The target was the putative head-tail joining protein from Lokivirus, possibly just one domain of it.

Target sequence: MGQFDRLRNTATRLITKYGEKVRYINVQDGEEVDGKEWERTEPTKTEHIVPVVFLPNKSSIEQLFQMMQNGNVQTGNEVAYVPTLNFTPSLKDIIIRSDGVERRIKAISPIRPNGDAVVVYKMDIQE

Starting antibody Fv, with the heavy and light chains each numbered sequentially: VH: QVQLQQPGAELVKPGASVKLSCKASGYTFTSDDIHWVKQRPGRGLEWIGRINPSSGNTAYNEKFKSKATLQVDKPSSTAYMQLSSLTSEDSAVYYCARYVITSKYATLYWGQGTTLTVSS VL: QAVVTQESALTTSPGETVTLTCRSSTGAVTTDYSPNWVQEKPDHLFTGLIGGMGDRAPGVPARFSGSLIGDKAALTITGGQTEDEAIYFCALSYPGRFVFGGGTKLTVL

Folding the sequences together gives this model.
């Protein structure tokens, strides 16, 4: 186990403890049809329950951990911290919070302390 | 209404292969993955694999990767599962199921199953 | 490989509330899997009931609800009916596959 496996496990544990459970629809991009680069196959979709910490815009990962260590997590609706899971996030993924409203992902920023291993995903959420 | 139609029964000899069909109707065949499930009495349900009808991409339960082959025929809107080297352990009911995921719900829509009997 | 565990059998009475549970050997359901609940009635009649975070499939009666309780998925039948006598399977899904539980035989007396 490398040092970043431990960091990843810690991020997952804290987000699981303090996060909101959401319905997460993973939408894998379609593939190009052989000989028809203008045409794509339909995506495979999978459904997951994912713990997510939602924060106001401009929150950093350091601020996230500080809030969780203090037990005083102030939620928001502009940034989502999503643990690494057994799938790779896509911009076509859909997050449904407890209000039943779809959230679209504007950007996904993998957090890589040393440039190699992803520890957590930061996602910019629209609406 | 039944969207996936399967033959009721198949009788085959040990050592042979069989190709079980699952004909879709009433929806766009390529829009949702087709899953295959095995049921034996008292043994619950075993997931065999799934196929994306649009791309042909498959995933298999490791237990079945050398037994089952999933295919589709888009023009006929039909999914197929071929089972090879049949033994009495392959005698079971086999279901196809359409896995629908929307923002409002997710569910499996099941065919009525094909009873496969492997008998000398 | 993950093992999905369900009660083998439960008994209830008409009008009573009963809860079926579903647990994974690999960890809490909320981090690895999305639960799907399926009902089997006689002659191999399978009906999808509940997915994700308790989202009910179209046409499923409102007495069926799904939830997460601790590290388990739960199916609650509020005010059970005699017609609810069936086998209930939990299926946990994640990228590219399902793992089914052994099923819970619900008897309504």
């Amino acid at each position: 186990m490398g040092q970043f496996d431990r960091l990843r496990n810690t991020a997952t544990r804290l987000i699981t403890k303090y996060g909101e459970k959401v319905r997460y629809i993973n939408v894998q991009d379609g593939e190009e049809v052989d000989g028809k680069e203008w045409e794509r196959t339909e995506p495979t979709k999978t459904e997951h329950i994912v713990p997510v910490v939602f924060l106001p815009n401009k929150s950093s990962i350091e601020q996230l951990f500080q809030m969780m260590q203090n037990g005083n997590v102030q939620t928001g609706n502009e940034v989502a911290y999503v643990p690494t899971l057994n799938f790779t996030p896509s911009l076509k993924d859909i997050i449904i919070r407890s209000d039943g409203v779809e959230r679209r992902i504007k950007a996904i920023s993998p957090i890589r302390p040393n440039g190699d291993a992803v520890v957590v995903y930061k996602m910019d959420i629209q609406e | 209404q039944v969207q996936l139609q399967q033959p009721g029964a198949e009788l085959v000899k040990p050592g042979a292969s069989v190709k079980l069909s699952c004909k879709a109707s009433g929806y766009t065949f390529t829009s949702d993955d087709i899953h295959w499930v095995k049921q034996r009495p008292g043994r619950g349900l075993e997931w065999i694999g799934r196929i994306n009808p649009s791309s042909g991409n498959t995933a298999y339960n490791e237990k079945f990767k050398s037994k089952a082959t999933l295919q589709v025929d888009k023009p006929s809107s039909t999914a197929y599962m071929q089972l090879s080297s049949l033994t009495s352990e392959d005698s079971a009911v086999y279901y196809c199921a359409r896995y629908v995921i929307t923002s409002k719900y997710a569910t499996l829509y099941w065919g009525q199953g094909t009873t496969l009997t492997v008998s000398s | 490989q993950a093992v999905v565990t369900q009660e083998s059998a439960l008994t209830t009475s008409p009008g009573e509330t009963v809860t079926l549970t579903c647990r994974s050997s690999t960890g809490a359901v909320t981090t690895d899997y999305s639960p799907n609940w399926v009902q089997e009635k006689p002659d191999h009649l399978f009906t999808g009931l509940i997915g994700g975070m308790g989202d009910r499939a179209p046409g499923v009666p409102a007495r069926f609800s799904g939830s997460l309780i601790g590290d388990k998925a739960a199916l609650t039948i509020t005010g059970g009916q005699t017609e609810d006598e069936a086998i209930y399977f939990c299926a946990l899904s994640y990228p590219g596959r399902f793992v089914f539980g052994g099923g819970t035989k619900l008897t309504v007396l």

All structures and outcomes below are computed predictions, and none has been checked by experiment.

## Variant 1: light T31D

Judged against the starting design, which served as the first reference, light T31D was predicted to bind far more weakly. The threonine, in CDR-L1, had only grazed target I49, P51 and L85, and with aspartate no reliable pose emerged. Those neighbours are nonpolar and offer a carboxylate no partner, but such faint contacts did not explain so large a drop.

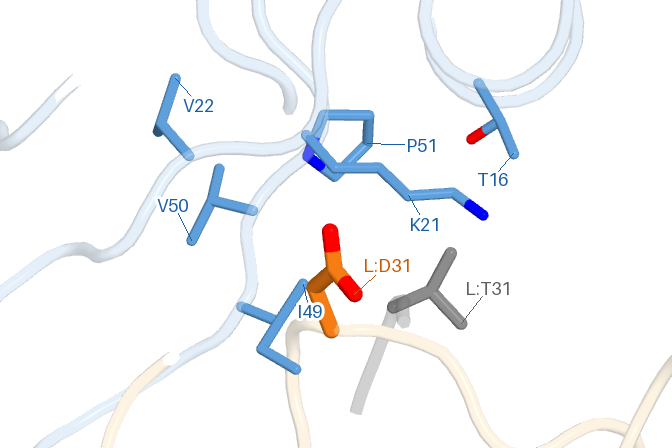
Light T31D laid onto the reference pose near target I49, V50 and P51, with the old side chain gray, the new one orange and the target's residues blue. The close-ups each come from a single predicted structure, whose polar contacts are dashed; the text counts only contacts that most of the models share.

## Variant 2: heavy D33S

The short version for heavy D33S: likely much worse binding. The aspartate in CDR-H1 had rested against target T44, whereas the serine variant could not be placed on the target with confidence. Serine is shorter and uncharged, so it may have lost that fit or some support for the neighbouring loops. The aspartate stayed.

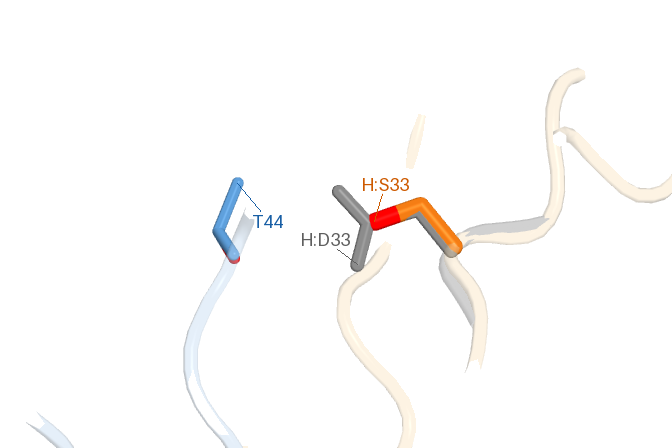
Heavy D33S laid onto the reference pose beside target T44.

## Variant 3: light T30A

Predicted binding under light T30A was improved. In CDR-L1, the threonine had brushed target I49, and the alanine lightly touched both I49 and K21. Meanwhile, heavy N52 lost its hydrogen bonds to the target's E42 backbone and T44, and heavy S54 came away from target T41.

Removing a branched side chain may have let the loop settle more comfortably, though the contacts alone did not account for the gain. This variant became the reference.

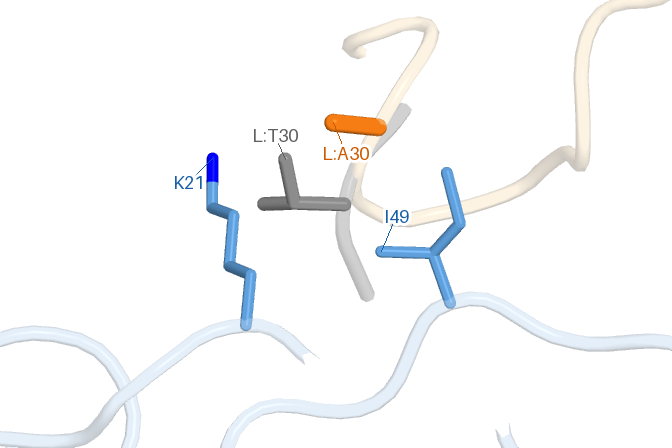
Light T30A with target K21 and I49.

## Variant 4: light S34R

If I had to sum up the prediction for light S34R in a couple of words, they'd be much worse. The CDR-L1 serine had hydrogen-bonded to target E47, and arginine left the model without a dependable pose. Arginine opposite glutamate looks attractive on paper, but a salt bridge needs room. A site within reach of a short hydroxyl was probably too tight for it.

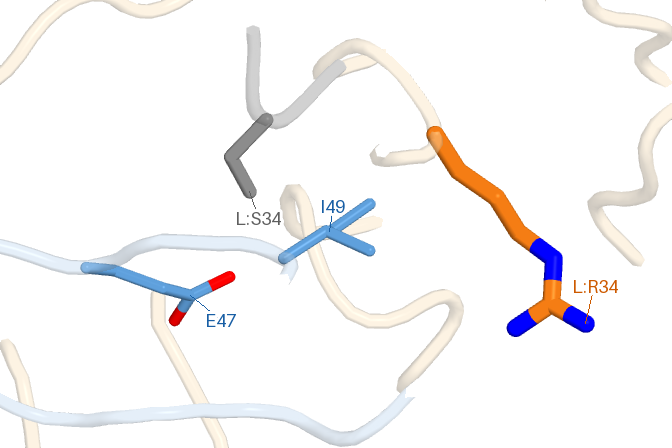
Light S34R laid onto the reference pose near target E47 and I49.

## Variant 5: heavy S54H and T102Q

Carrying heavy S54H and T102Q, the antibody was probably a far weaker binder than the reference. Heavy S54 in CDR-H2 had lain against target E42 and hydrogen-bonded to its backbone, while the backbone of heavy T102 in CDR-H3 had bonded to target R23. The variant had no convincing placement. Both replacements were larger and could have crowded these close polar contacts, but their effects could not be separated.

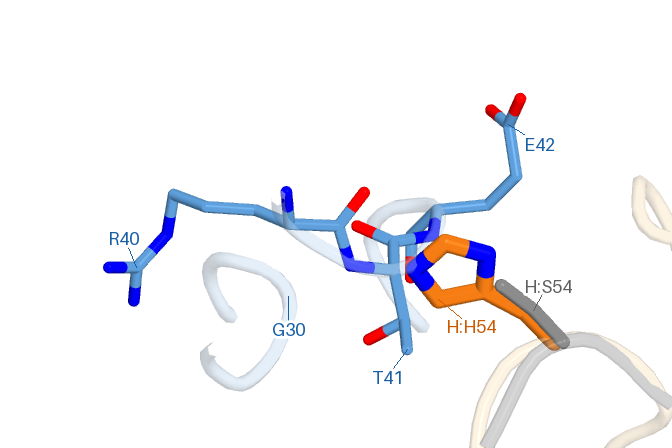
Heavy S54H laid onto the reference pose near target R40, T41 and E42.

## Variant 6: heavy I101N and A106K

Compared with the reference, heavy I101N with A106K, both in CDR-H3, sharply diminished predicted binding. Heavy I101 had packed against target I25, K45, T46 and E47, with a backbone hydrogen bond to K45. Heavy A106 had only skimmed target R23 and E47.

No trustworthy pose remained. Asparagine gave up a well-packed hydrophobic side chain, and lysine put length and positive charge near an arginine. Either might have been enough to cause the drop.

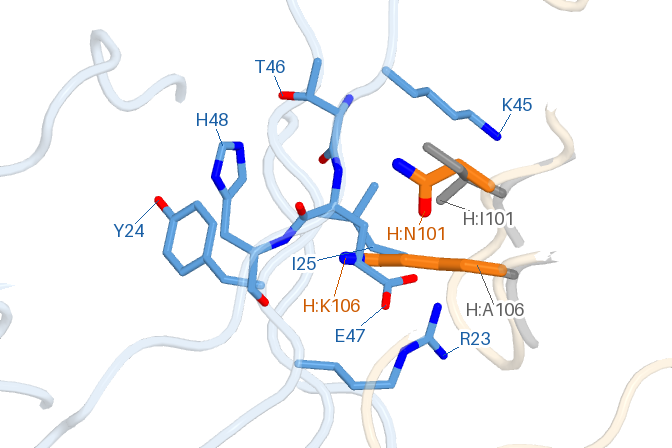
Heavy I101N and A106K laid onto the reference pose among target R23, I25, K45, T46 and E47.

## Variant 7: light D32G

For light D32G, the short version was likely better binding. The CDR-L1 aspartate had made no lasting contact with the target. The glycine's backbone hydrogen-bonded to target H48 and to the backbone of target I49. Heavy N52 also recovered its bonds to target E42 and T44, and heavy S54 again lay against target T41.

The exposed edge of a strand offers backbone partners to any loop that can get close enough, and shedding the side chain plausibly allowed that approach. The new reference carried light T30A and D32G.

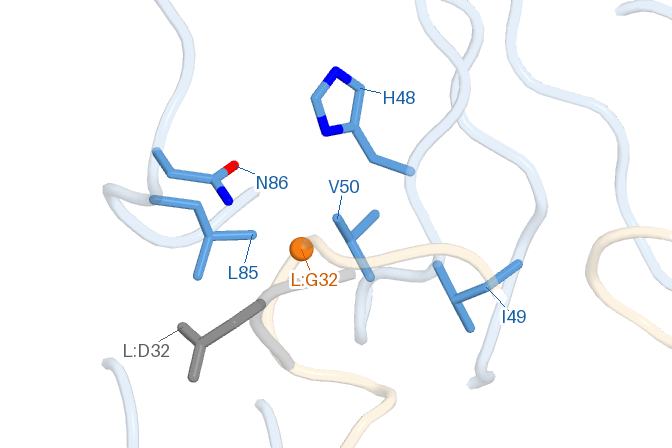
Light D32G near target H48, I49 and V50, with the old binder laid onto the new pose.

## Variant 8: light G32R

Under light G32R, modelled binding was severely impaired. The glycine's bonds to target H48 and I49 disappeared, and arginine found no stable contact in their place. Light Y33 lost its own backbone bond to target I49, light A30 left target K21, and heavy I101 lost its bond to target K45.

New packing between light M53 and target V22 did not compensate. The long side chain apparently kept CDR-L1 from lying against the strand.

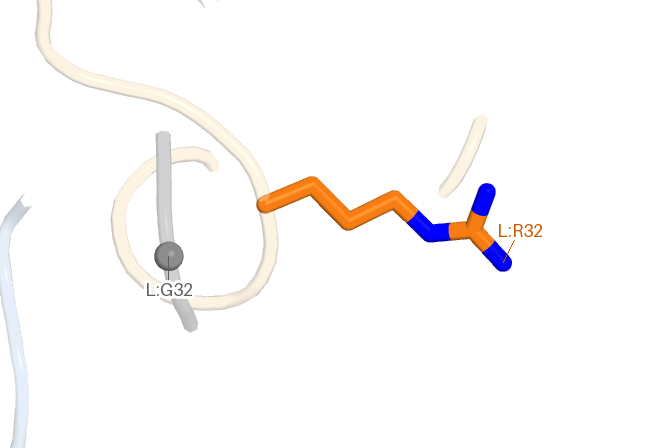
Light G32R, with the old binder laid onto the new pose and no target residue near enough to be drawn.

## Variant 9: light Y33N

Summed up briefly, the prediction for light Y33N was far worse. The CDR-L1 tyrosine had paired backbone to backbone with target I49; the asparagine instead leaned on target N86, and the pose shifted. Heavy R50 and N57 gained bonds to the backbone of target K45 and P43, respectively, and heavy I101 packed against target R23. However, heavy N52 lost its bonds to target E42 and T44, and heavy S54 left target T41.

Although the tyrosine bonded through its backbone, its ring may have helped hold the loop in shape.

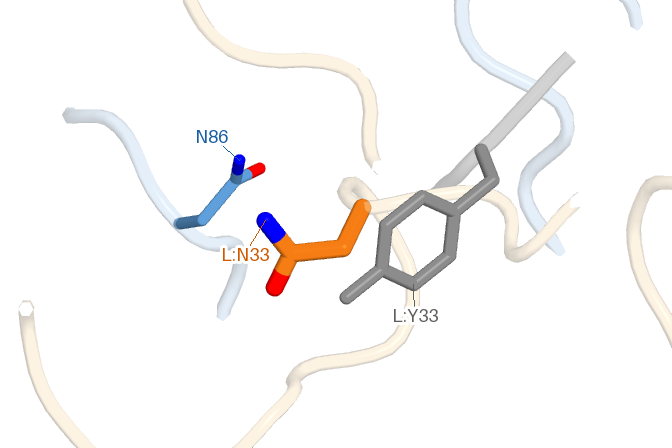
Light Y33N beside target N86.

## Variant 10: light G32T and S34F

With light G32T and S34F, the antibody was expected to bind much more weakly than the reference. The glycine had bonded to target H48 and I49, and the serine had both touched and hydrogen-bonded to target E47. The model could not settle on a pose for the pair. Threonine added branching where the backbone came close, and phenylalanine swapped a hydroxyl for a bulky ring beside a charge. Both were plausible causes.

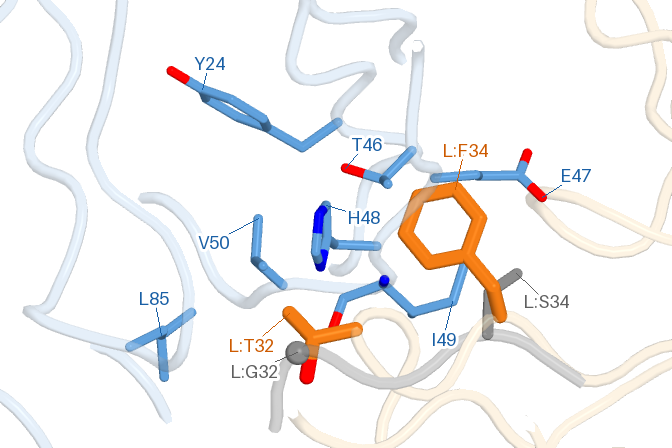
Light G32T and S34F laid onto the reference pose along target E47, H48 and I49.

## Variant 11: heavy A106S and light G96N

Judged against the reference, heavy A106S with light G96N improved predicted binding. Heavy A106 had been in marginal contact with target R23 and E47, and the serine formed a hydrogen bond to E47. In CDR-L3, light G96 had grazed target T46, while the asparagine made no consistent contact. Light A30 stopped packing against target I49.

Giving a carboxylate a hydroxyl partner with little added bulk was the likelier explanation, but neither substitution was tried alone. Both were carried into the new reference.

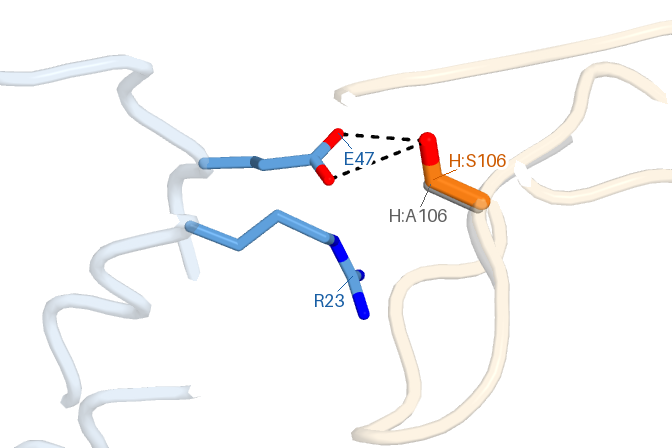
Heavy A106S with target R23 and E47.

## Variant 12: light T31D

The short version for light T31D on this reference: likely no real change. Threonine and aspartate alike only brushed target I49 and L85, while light P35 and L68 gained packing against target I49. The reference was kept.

The same substitution had been very costly in the starting design. Perhaps the backbone bonds now anchoring CDR-L1 made it more tolerant, so the effect of a substitution can depend on what surrounds it.

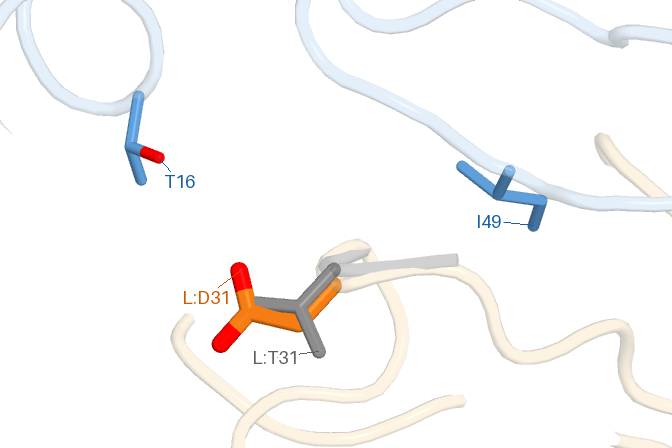
Light T31D near target T16 and I49.

## Variant 13: light A30T and G32L

Computed binding under light A30T and G32L was greatly impaired. The alanine had packed against target K21 and the glycine had bonded to target H48 and I49, but the variant yielded no credible pose. Restoring threonine undid an earlier gain, and leucine probably obstructed the backbone's approach, as arginine seemed to. How much each contributed was unclear.

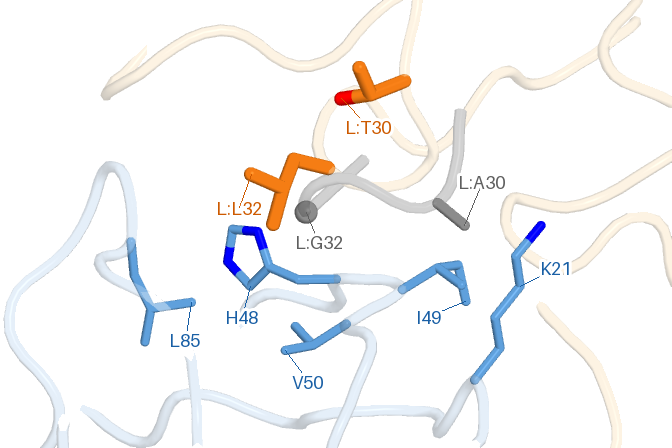
Light A30T and G32L near target K21, H48 and I49.

## Variant 14: heavy S103L

In a word, the prediction for heavy S103L was neutral. The CDR-H3 serine had packed against target I96 and E102 and hydrogen-bonded to E102. Leucine gave up that bond but extended the packing to target I94, and the backbone bond to target R23 survived. Extra hydrophobic contact seemed roughly to offset the lost polar one, and the serine was retained.

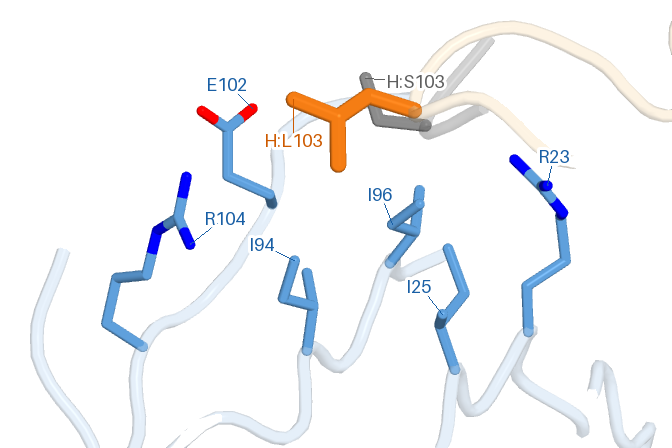
Heavy S103L with target R23, I94, I96 and E102.

## Variant 15: heavy T30A

Carrying heavy T30A, the antibody probably bound about as well as the reference. This CDR-H1 position only skimmed target E42 with either side chain, so there was presumably little to gain or lose. Light P35 and L68 again picked up packing against target I49, with no evident benefit. The substitution was not kept.

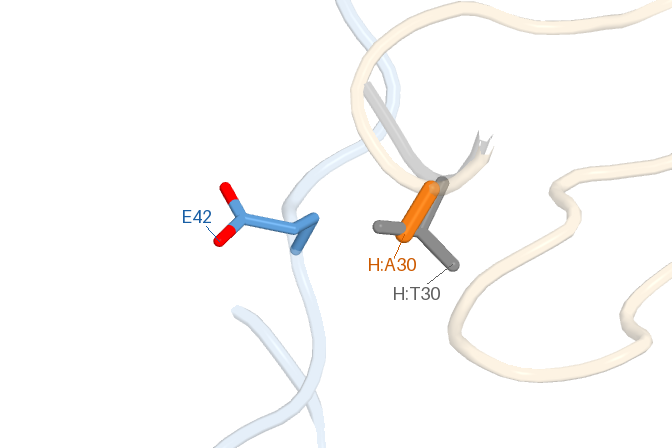
Heavy T30A beside target E42.

## Variant 16: light T31L

Relative to the reference, light T31L made essentially no difference to predicted binding. Where threonine had grazed target I49 and L85, leucine packed against P51 and L85, and light P35 and L68 once more met target I49. Leucine suited that nonpolar patch chemically, yet fared much as aspartate had on this reference. That suggested the side chain mattered little here, and the threonine stayed.

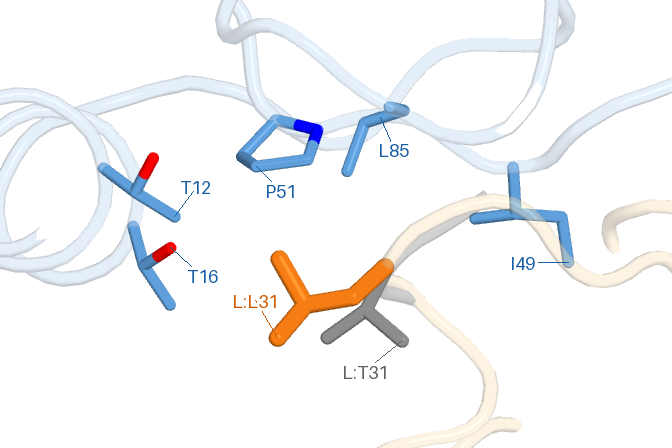
Light T31L near target I49, P51 and L85.

## Variant 17: light G32A and Y33I

For light G32A with Y33I, the short answer was likely worse binding. Alanine preserved the glycine's backbone bonds to target H48 and I49. Isoleucine lost the tyrosine's backbone bond to target I49 and only just reached that residue. Light P35 and L68 gained packing on target I49, while light L68 left target K21.

The contacts pointed toward the tyrosine replacement, although a cost from alanine could not be excluded. Neither was carried forward.

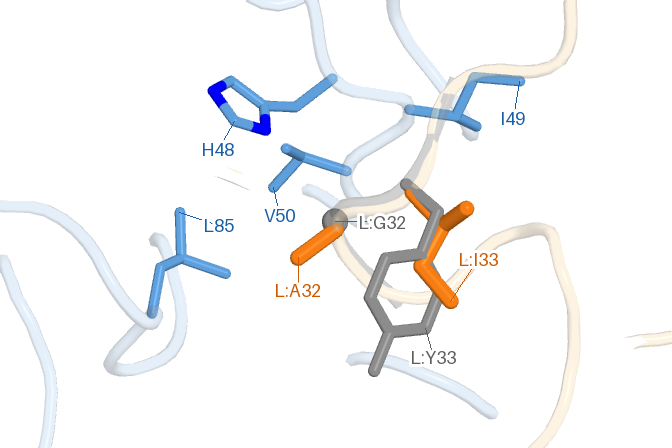
Light G32A and Y33I near target H48, I49 and V50.

## The best design and what the target wants

The best design was variant 11, carrying light T30A, D32G and G96N with heavy A106S. It was predicted to bind far better than the starting design, with moderate confidence in the modelled interface.

Final sequences: VH: QVQLQQPGAELVKPGASVKLSCKASGYTFTSDDIHWVKQRPGRGLEWIGRINPSSGNTAYNEKFKSKATLQVDKPSSTAYMQLSSLTSEDSAVYYCARYVITSKYSTLYWGQGTTLTVSS VL: QAVVTQESALTTSPGETVTLTCRSSTGAVATGYSPNWVQEKPDHLFTGLIGGMGDRAPGVPARFSGSLIGDKAALTITGGQTEDEAIYFCALSYPNRFVFGGGTKLTVL

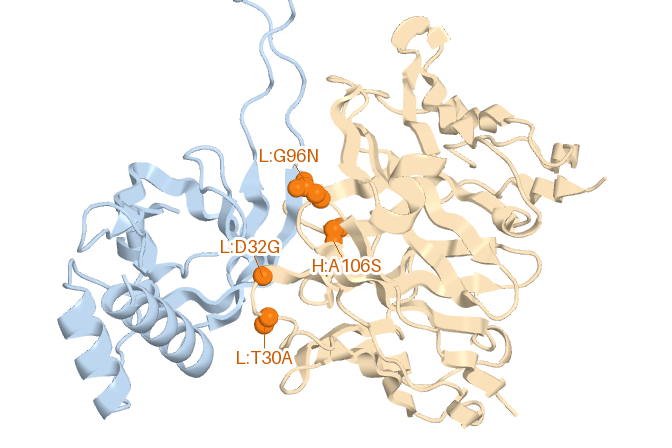
The whole final complex, with the target pale blue, the binder pale orange and the side chains that differ from the start as orange spheres.

The predictions favored a CDR-L1 that lay close along the target strand from E47 to I49. That meant alanine at light 30 beside target K21, glycine at light 32 for backbone bonding, and tyrosine retained at light 33. Target E47 was best served by small hydroxyls, the serines at light 34 and heavy 106.

The favored design also kept hydrophobic heavy I101 against target I25 and K45 to E47. Target R23 was held by the backbone of heavy T102 and S103, a salt bridge from light D55, and packing from light M53. Short polar residues at heavy 52 and 54 met the target loop from T41 to T44, and heavy D33 was worth keeping. Heavy 30, heavy 103 and, in the improved design, light 31 tolerated the replacements tried without gaining from them.

The models argued against bulk at light 32 or 34, against replacing light Y33, and against counting on a long positive side chain to pair with target E47. Above all, they favored small side chains that let the binder's backbone and hydroxyls reach the target.